Scientist: The target is region 4 of sigma-70 from Branchiibius hedensis: MVAAVSTYTAMVTRDGSLWFVDIPEVGIATQVRTLRDVDAMTTEAIALTLDVPPDTVTVHVLIDPGDSVRRHLQAAEQSRKESAEANARAASEVRAAARELAASGATLRDIGRVLNVSHQRAQQLVKG

The starting nanobody, numbered sequentially along its chain, is: QVQLVESVGGLVQPGDSLRLSCAASGPDFDLYVLAWFRQVPGKEREFVSHISGRGRKNYADSVEGRFTISRDSAKRTVYLQMNTLAPEDTAAYYCAAARFFFSRLFREEFIVSWGQGTLVTVSS

Co-folded model of the target and the binder:
């Protein structure tokens, strides 16, 4: 015995101080103050409209924050990627410096002093 | 818990205009879809128009082009401007607050509060 579960899409957009929630497959819409209310509100709306048990309803919520907000989020993600790449390049250069000093015979203590790292960290950079 | 009070209706002639208002009290006015329904004695209550908190509007076919719904958040009021009234518009008009804006299927369970109703009579 398999219970039929139907999946619906709710399109959520920002509208002033509220979130507008549209469920086009069912032809209804609603509003909520916070996104934590969306799942319960959309499930109830669909179940009432179609006269079906709520546990047969699954809702995929798609949030459209608008183009300006999306552009900010994309820029932040790109900046984080660039920062990680820059950090990786810096780490690679520090490792190369440590290994060059070690190849010339510098002690781990001297390498640590040059690089402003502990003796243990200098060892990791040379061997690792 | 939202409470609704309609303005006084009226007796008018065919072709006249009349504006109904409905004042809402209680919390969360902007969350509700506000609506107008009407009922001719002996018939089921019928949808006339509703307006979402966002300002989306929908009309019954029988009134579209003649009636206009609007809302004023500062005054917590919904209006129904009724133009070109005809005898078939004679009914008790009810303000309602609903949880959902619908485009296809109305369910009475959508309504959380009704006004007391106001009579509009268009003489034949």
């Amino acid at each position: 015995m398999v219970a039929a579960v139907s999946t619906y899409t709710a399109m959520v957009t920002r509208d002033g101080s509220l979130w507008f929630v549209d469920i086009p497959e069912v032809g209804i819409a609603t509003q909520v103050r916070t996104l934590r209310d969306v799942d319960a509100m959309t499930t109830e709306a669909i179940a009432l409209t179609l006269d079906v048990p709520p546990d047969t309803v699954t809702v995929h919520v798609l949030i459209d924050p608008g183009d300006s907000v999306r552009r900010h989020l994309q820029a932040a993600e790109q900046s984080r990627k660039e920062s990680a790449e820059a950090n990786a390049r810096a780490a690679s250069e520090v490792r190369a410096a440590a290994r060059e000093l070690a190849a010339s015979g510098a002690t781990l203590r001297d390498i640590g002093r040059v690089l402003n790292v502990s003796h243990q960290r200098a060892q990791q950079l040379v061997k690792g | 818990q939202v409470q609704l009070v309609e303005s006084v209706g009226g007796l008018v002639q065919p072709g006249d205009s009349l504006r109904l208002s409905c004042a809402a009290s209680g919390p969360d006015f902007d969350l509700y879809v506000l609506a107008w329904f009407r009922q001719v004695p002996g018939k089921e209550r019928e949808f006339v128009s509703h307006i979402s908190g966002r300002g989306r509007k929908n009309y019954a076919d029988s009134v579209e082009g003649r009636f206009t719904i609007s809302r004023d958040s500062a005054k917590r009021t919904v209006y129904l401007q009724m133009n070109t009234l005809a005898p078939e518009d004679t009914a008790a008009y009810y303000c309602a607050a609903a949880r959902f804006f619908f485009s296809r299927l109305f369910r009475e369970e959508f309504i959380v509060s009704w006004g007391q109703g106001t009579l509009v009579t268009v003489s034949s």

Colleague: All structures and outcomes here are computed predictions, not measurements.

Scientist: Which binds more strongly, L31D/R107Y or the starting design?

Colleague: The starting design, by a wide predicted margin. Its Leu31 rests against target Leu18, Gln31, Val32 and Arg33, and its Arg107 hydrogen-bonds to target Thr49's backbone. The variant cannot be placed reliably, so its contacts are unknown.

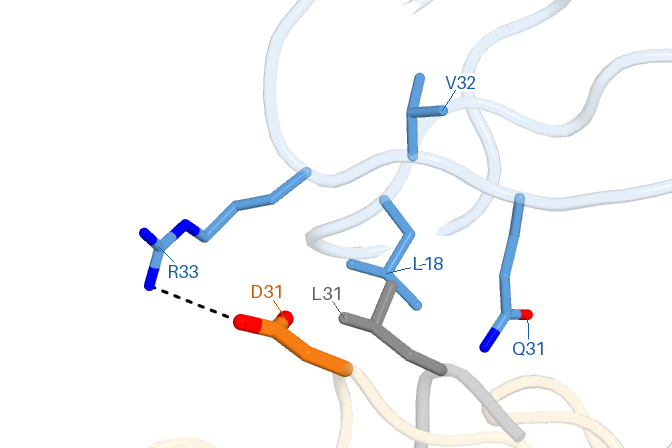
L31D beside target Leu18, Gln31, Val32 and Arg33, with the old side chain gray, the new one orange and target residues blue. Dashes in these pictures mark polar contacts in a single prediction; the text goes by what most predictions agree on, which may be fewer bonds.

Scientist: Where does S52M/R54G/F100V/F106G land relative to the start?

Colleague: Above it in predicted binding, becoming the best design so far. Binder Met52 gains contact with target Phe20 and Gln31, and the salt bridge to target Asp15 passes from binder Arg54 to Arg56. Binder Val100 keeps target Ala45 but trades Thr30 and Met41 for Ile28. Position 106 has no steady contact either way. No single change can take the credit.

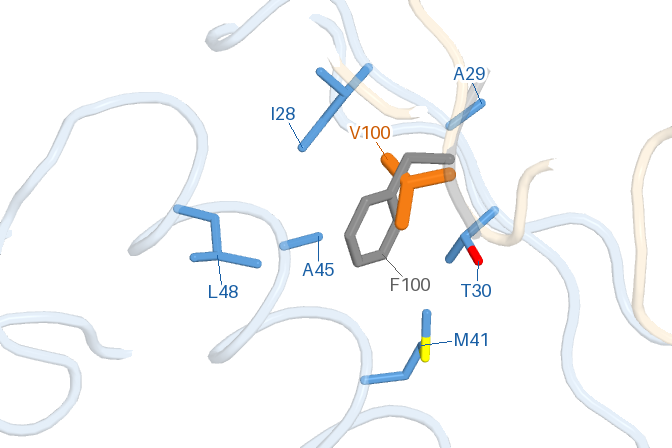
F100V beside target Ile28, Thr30, Met41 and Ala45.

Scientist: Is adding D30N/F101V worth pursuing?

Colleague: Not for binding, which is predicted to stay about level, so neither change is kept. Binder position 30 remains peripheral. Binder Val101 loses target Phe20 but retains the backbone hydrogen bond with Ala29, suggesting the ring is dispensable here.

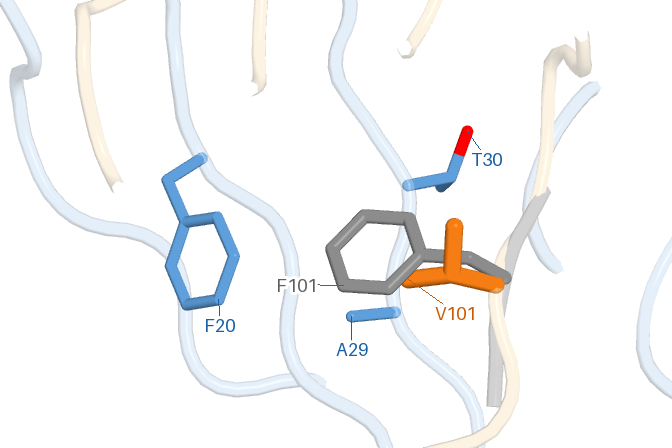
F101V beside target Phe20, Ala29 and Thr30.

Scientist: Does L31I/S103E make the binder less effective?

Colleague: Yes, it is predicted to bind less well. Binder Ile31 keeps target Gln31 and Arg33 but loses Leu18 and Val32, perhaps because it branches nearer the backbone. Binder Glu103 loses serine's backbone hydrogen bond with target Gly27. Either could matter.

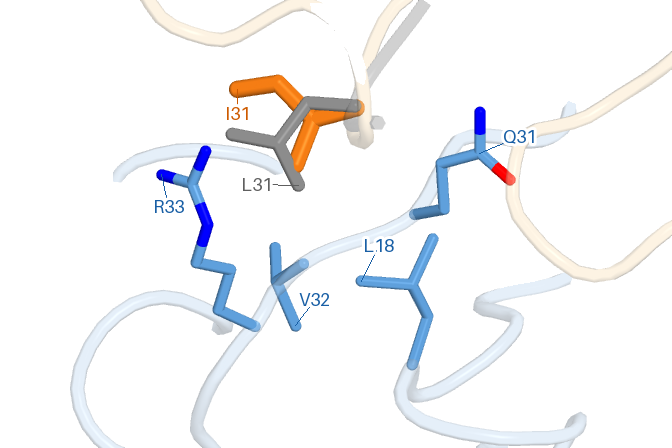
L31I beside target Leu18, Val32 and Arg33.

Scientist: How does V33T/F110L rank against the best design so far?

Colleague: It is predicted to bind far more strongly, and both changes carry forward. Binder Val33 only grazes target Gln31, whereas threonine, similar in size but bearing a hydroxyl, hydrogen-bonds to it. Binder Leu110 lies against target Leu48 instead of Thr49, plausibly a better hydrophobic match. Binder Met52 loses target Gln31. This step doesn't separate the two changes.

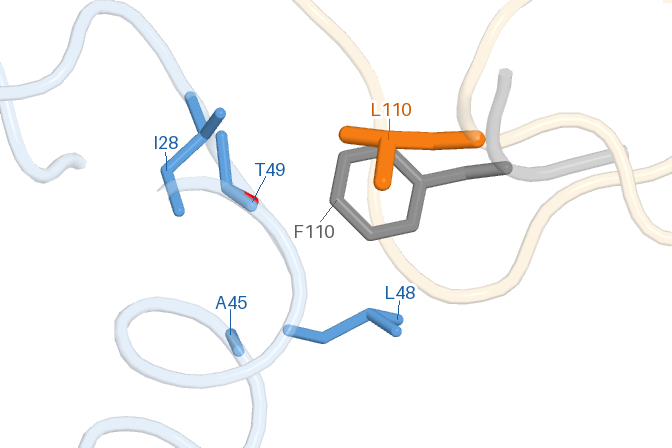
F110L beside target Leu48 and Thr49.

Scientist: Where does Y32K/S103Q land relative to that design?

Colleague: Far below it in the predictions. Binder Lys32 loses tyrosine's faint touch on target Gln31, while binder Gln103 keeps the backbone bond with target Gly27 and adds Ala29. Elsewhere, binder Arg56 and Phe101 lose packing against target Asp15 and Phe20, respectively. These modest shifts hardly explain the drop.

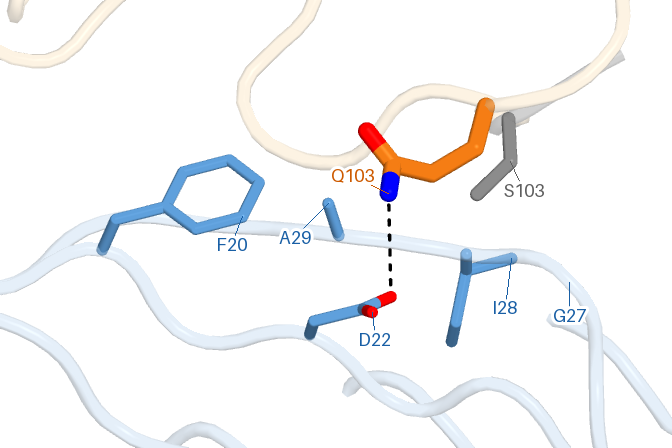
S103Q beside target Gly27 and Ala29.

Scientist: Is L31I/Y32G/F101Y/F102T worth pursuing?

Colleague: No, predicted binding is far worse, with no dependable placement on the target. In the best design so far, Phe102 covers target Ile28 and Thr49. Threonine may be too small for that, but the other changes could also be responsible.

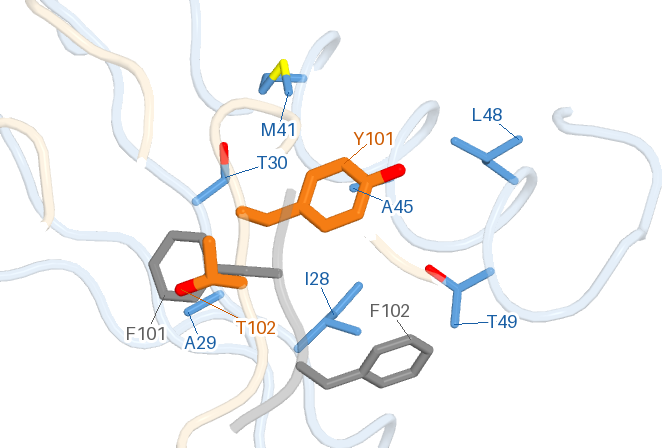
F101Y/F102T laid onto the earlier design's pose, beside target Ile28, Ala29 and Thr49.

Scientist: Does L31H/L110V weaken binding?

Colleague: Yes, greatly, according to the prediction. The binder gives up leucines that touch target Leu18, Val32 and Arg33 from position 31, and Leu48 from position 110. Histidine is more polar and valine shorter, which might spoil that packing, but the variant's placement is too uncertain to tell.

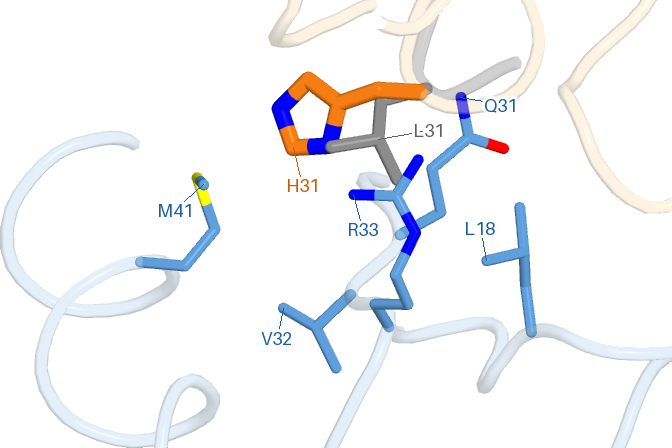
L31H beside target Leu18, Val32 and Arg33.

Scientist: Which binds more strongly, R56Y/S103Y or the best design so far?

Colleague: The best design so far is predicted to be much stronger. Binder Tyr103 adds a hydrogen bond to target Asp22 and lies along Gly27, Ile28 and Ala29. However, uncharged binder Tyr56 cannot keep the salt bridge to target Asp15, and binder Thr33 loses its bond to target Gln31. The added contacts apparently don't compensate.

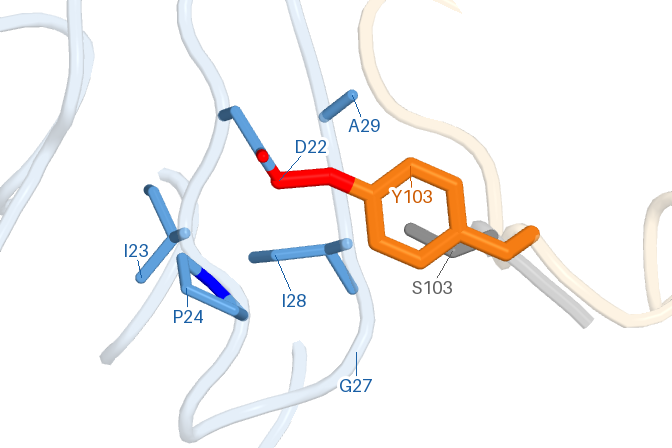
S103Y beside target Asp22, Gly27, Ile28 and Ala29.

Scientist: Where does Y32E/V100L land?

Colleague: Far below the best design so far in modelled binding. Binder position 32 still only brushes target Gln31, while binder Leu100 keeps target Ala45 but loses Ile28. Packing by binder Arg56 and Phe101 also diminishes. Leucine may fit less well than compact valine, though the new charge at 32 could contribute.

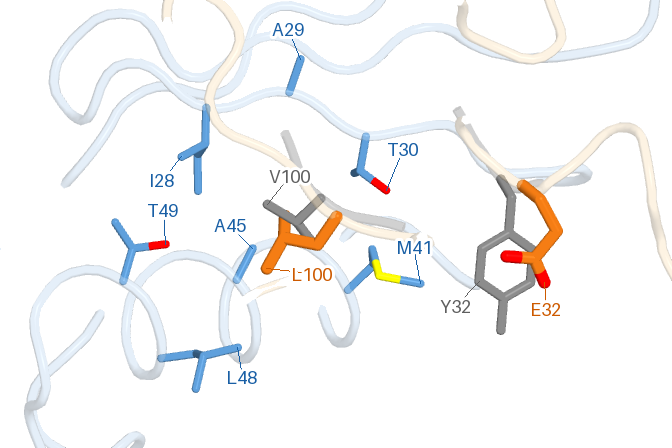
V100L/Y32E with target Ile28, Met41 and Ala45.

Scientist: Is L31R/R104A worth taking further?

Colleague: No, it is expected to bind far worse. Binder Arg31 replaces leucine's packing with a positive charge near target Arg33, which loses its salt bridge to binder Asp28. Repulsion is a plausible cause, since binder Ala104 gives up only a glancing contact with target Gly27.

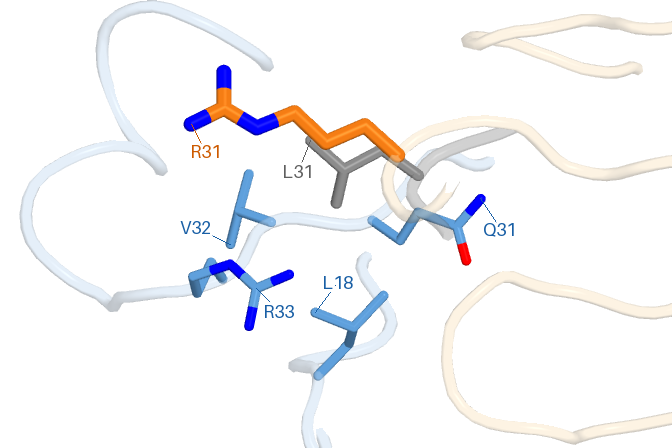
L31R beside target Leu18, Val32 and Arg33.

Scientist: Does R56S/F101S/F102Y/L110N make the binder less effective?

Colleague: Yes, predicted binding falls sharply. Binder Ser56 loses target Asp15 and Phe20, and binder Asn110 scarcely reaches target Leu48. Binder Ser101 retains only its backbone bond with target Ala29, although binder Tyr102 still covers target Ile28 and Thr49. Small polar side chains probably sacrifice too much packing and charge pairing.

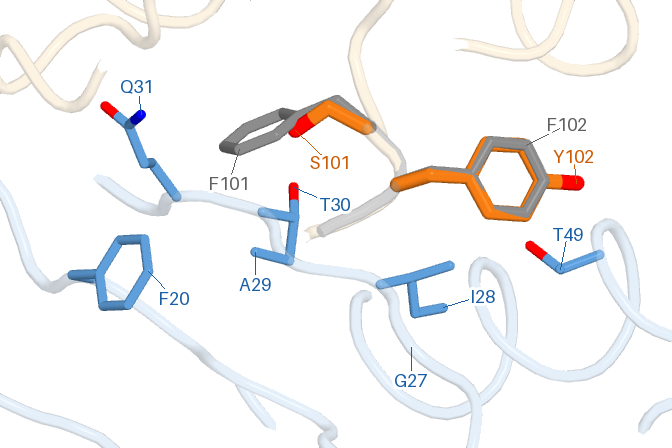
F101S/F102Y beside target Phe20, Ile28, Ala29 and Thr49.

Scientist: How does G53L/G54R/R56A/F102D rank against the best design so far?

Colleague: Far weaker, by prediction. Binder Arg54 takes over target Asp15 and Phe20 from position 56, and binder Leu53 meets target Leu18 and Gln31. But the backbone bonds from binder positions 31 and 53 to Gln31 disappear, and binder Asp102 only skims target Ile28. A carboxylate probably suits that hydrophobic spot poorly.

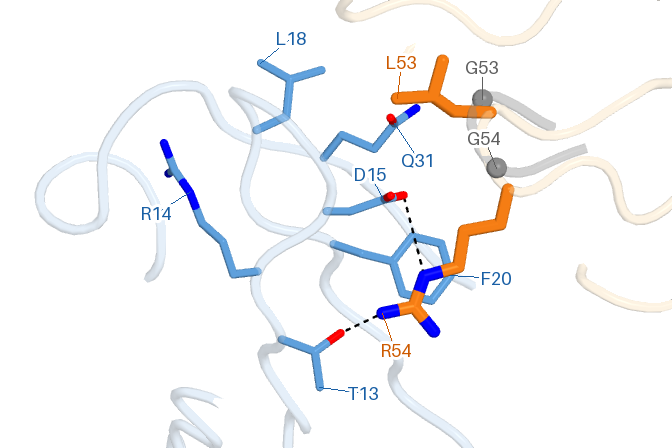
G54R/G53L beside target Asp15, Leu18, Phe20 and Gln31, with the old binder laid onto the new pose.

Scientist: Where does R56H/R99P/V100F/L110K land?

Colleague: Far below the best design so far in computed binding, with no trustworthy arrangement of the complex. The changes remove the arginine paired with target Asp15 and the leucine against Leu48. Proline might also disturb the backbone bond that binder Arg99 makes to target Thr30.

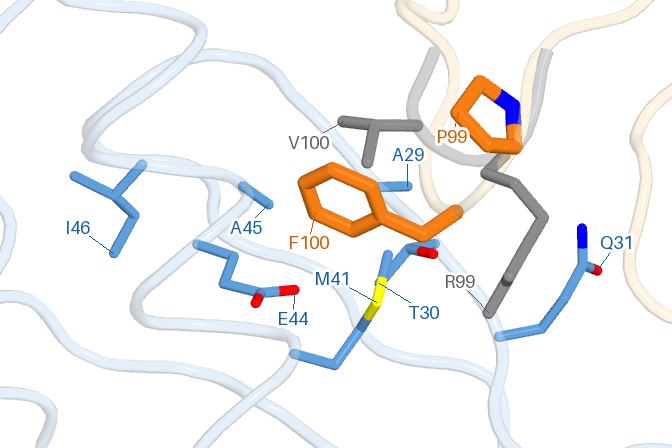
V100F/R99P laid onto the earlier design's pose, beside target Thr30, Met41 and Ala45.

Scientist: Is G53P/G54Q worth pursuing?

Colleague: No, its predicted binding is much worse. Binder Pro53 contacts target Leu18 and Gln31, and binder Gln54 reaches target Asp15. Yet binder positions 31, 33 and 53 all lose their hydrogen bonds to Gln31. As with Leu53, replacing glycine may crowd this spot or reshape the loop.

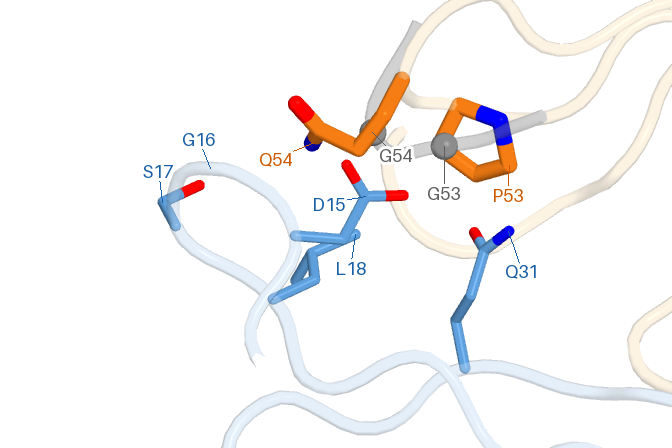
G54Q/G53P beside target Asp15, Leu18 and Gln31.

Scientist: Which design is best overall?

Colleague: The one carrying V33T/S52M/R54G/F100V/F106G/F110L, predicted to bind far better than the start, with moderate confidence in its interface: QVQLVESVGGLVQPGDSLRLSCAASGPDFDLYTLAWFRQVPGKEREFVSHIMGGGRKNYADSVEGRFTISRDSAKRTVYLQMNTLAPEDTAAYYCAAARVFFSRLGREELIVSWGQGTLVTVSS

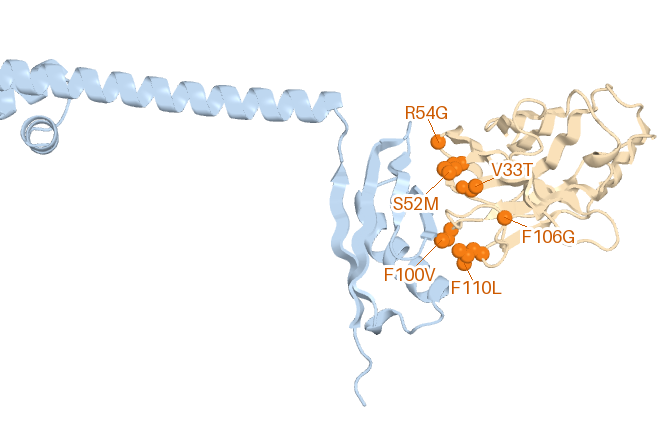
The final complex, with the target pale blue, the binder pale orange and side chains that differ from the start as orange spheres.

Scientist: What does this target want from a binder?

Colleague: The predictions favor hydrogen bonds to target Gln31 from binder Thr33 and the backbones of Leu31 and Gly53. They also favor opposite charges, with binder Asp28 facing target Arg33 and binder Arg56 facing target Asp15. Binder positions 99, 101 and 103 use their backbones to bond with target Thr30, Ala29 and Gly27.

Hydrophobic side chains supply the rest: binder Leu31 against target Leu18 and Val32, Met52 against target Phe20, compact Val100 against target Ile28 and Ala45, Phe102 against target Ile28 and Thr49, and Leu110 against target Leu48. Valine appears tolerated at binder position 101.

On the binder, the predictions disfavor replacing Leu31, Gly53 or Arg56, enlarging Ser103, and putting small polar or charged residues at 102 or 110. Every step combines changes, so each of these preferences is an inference.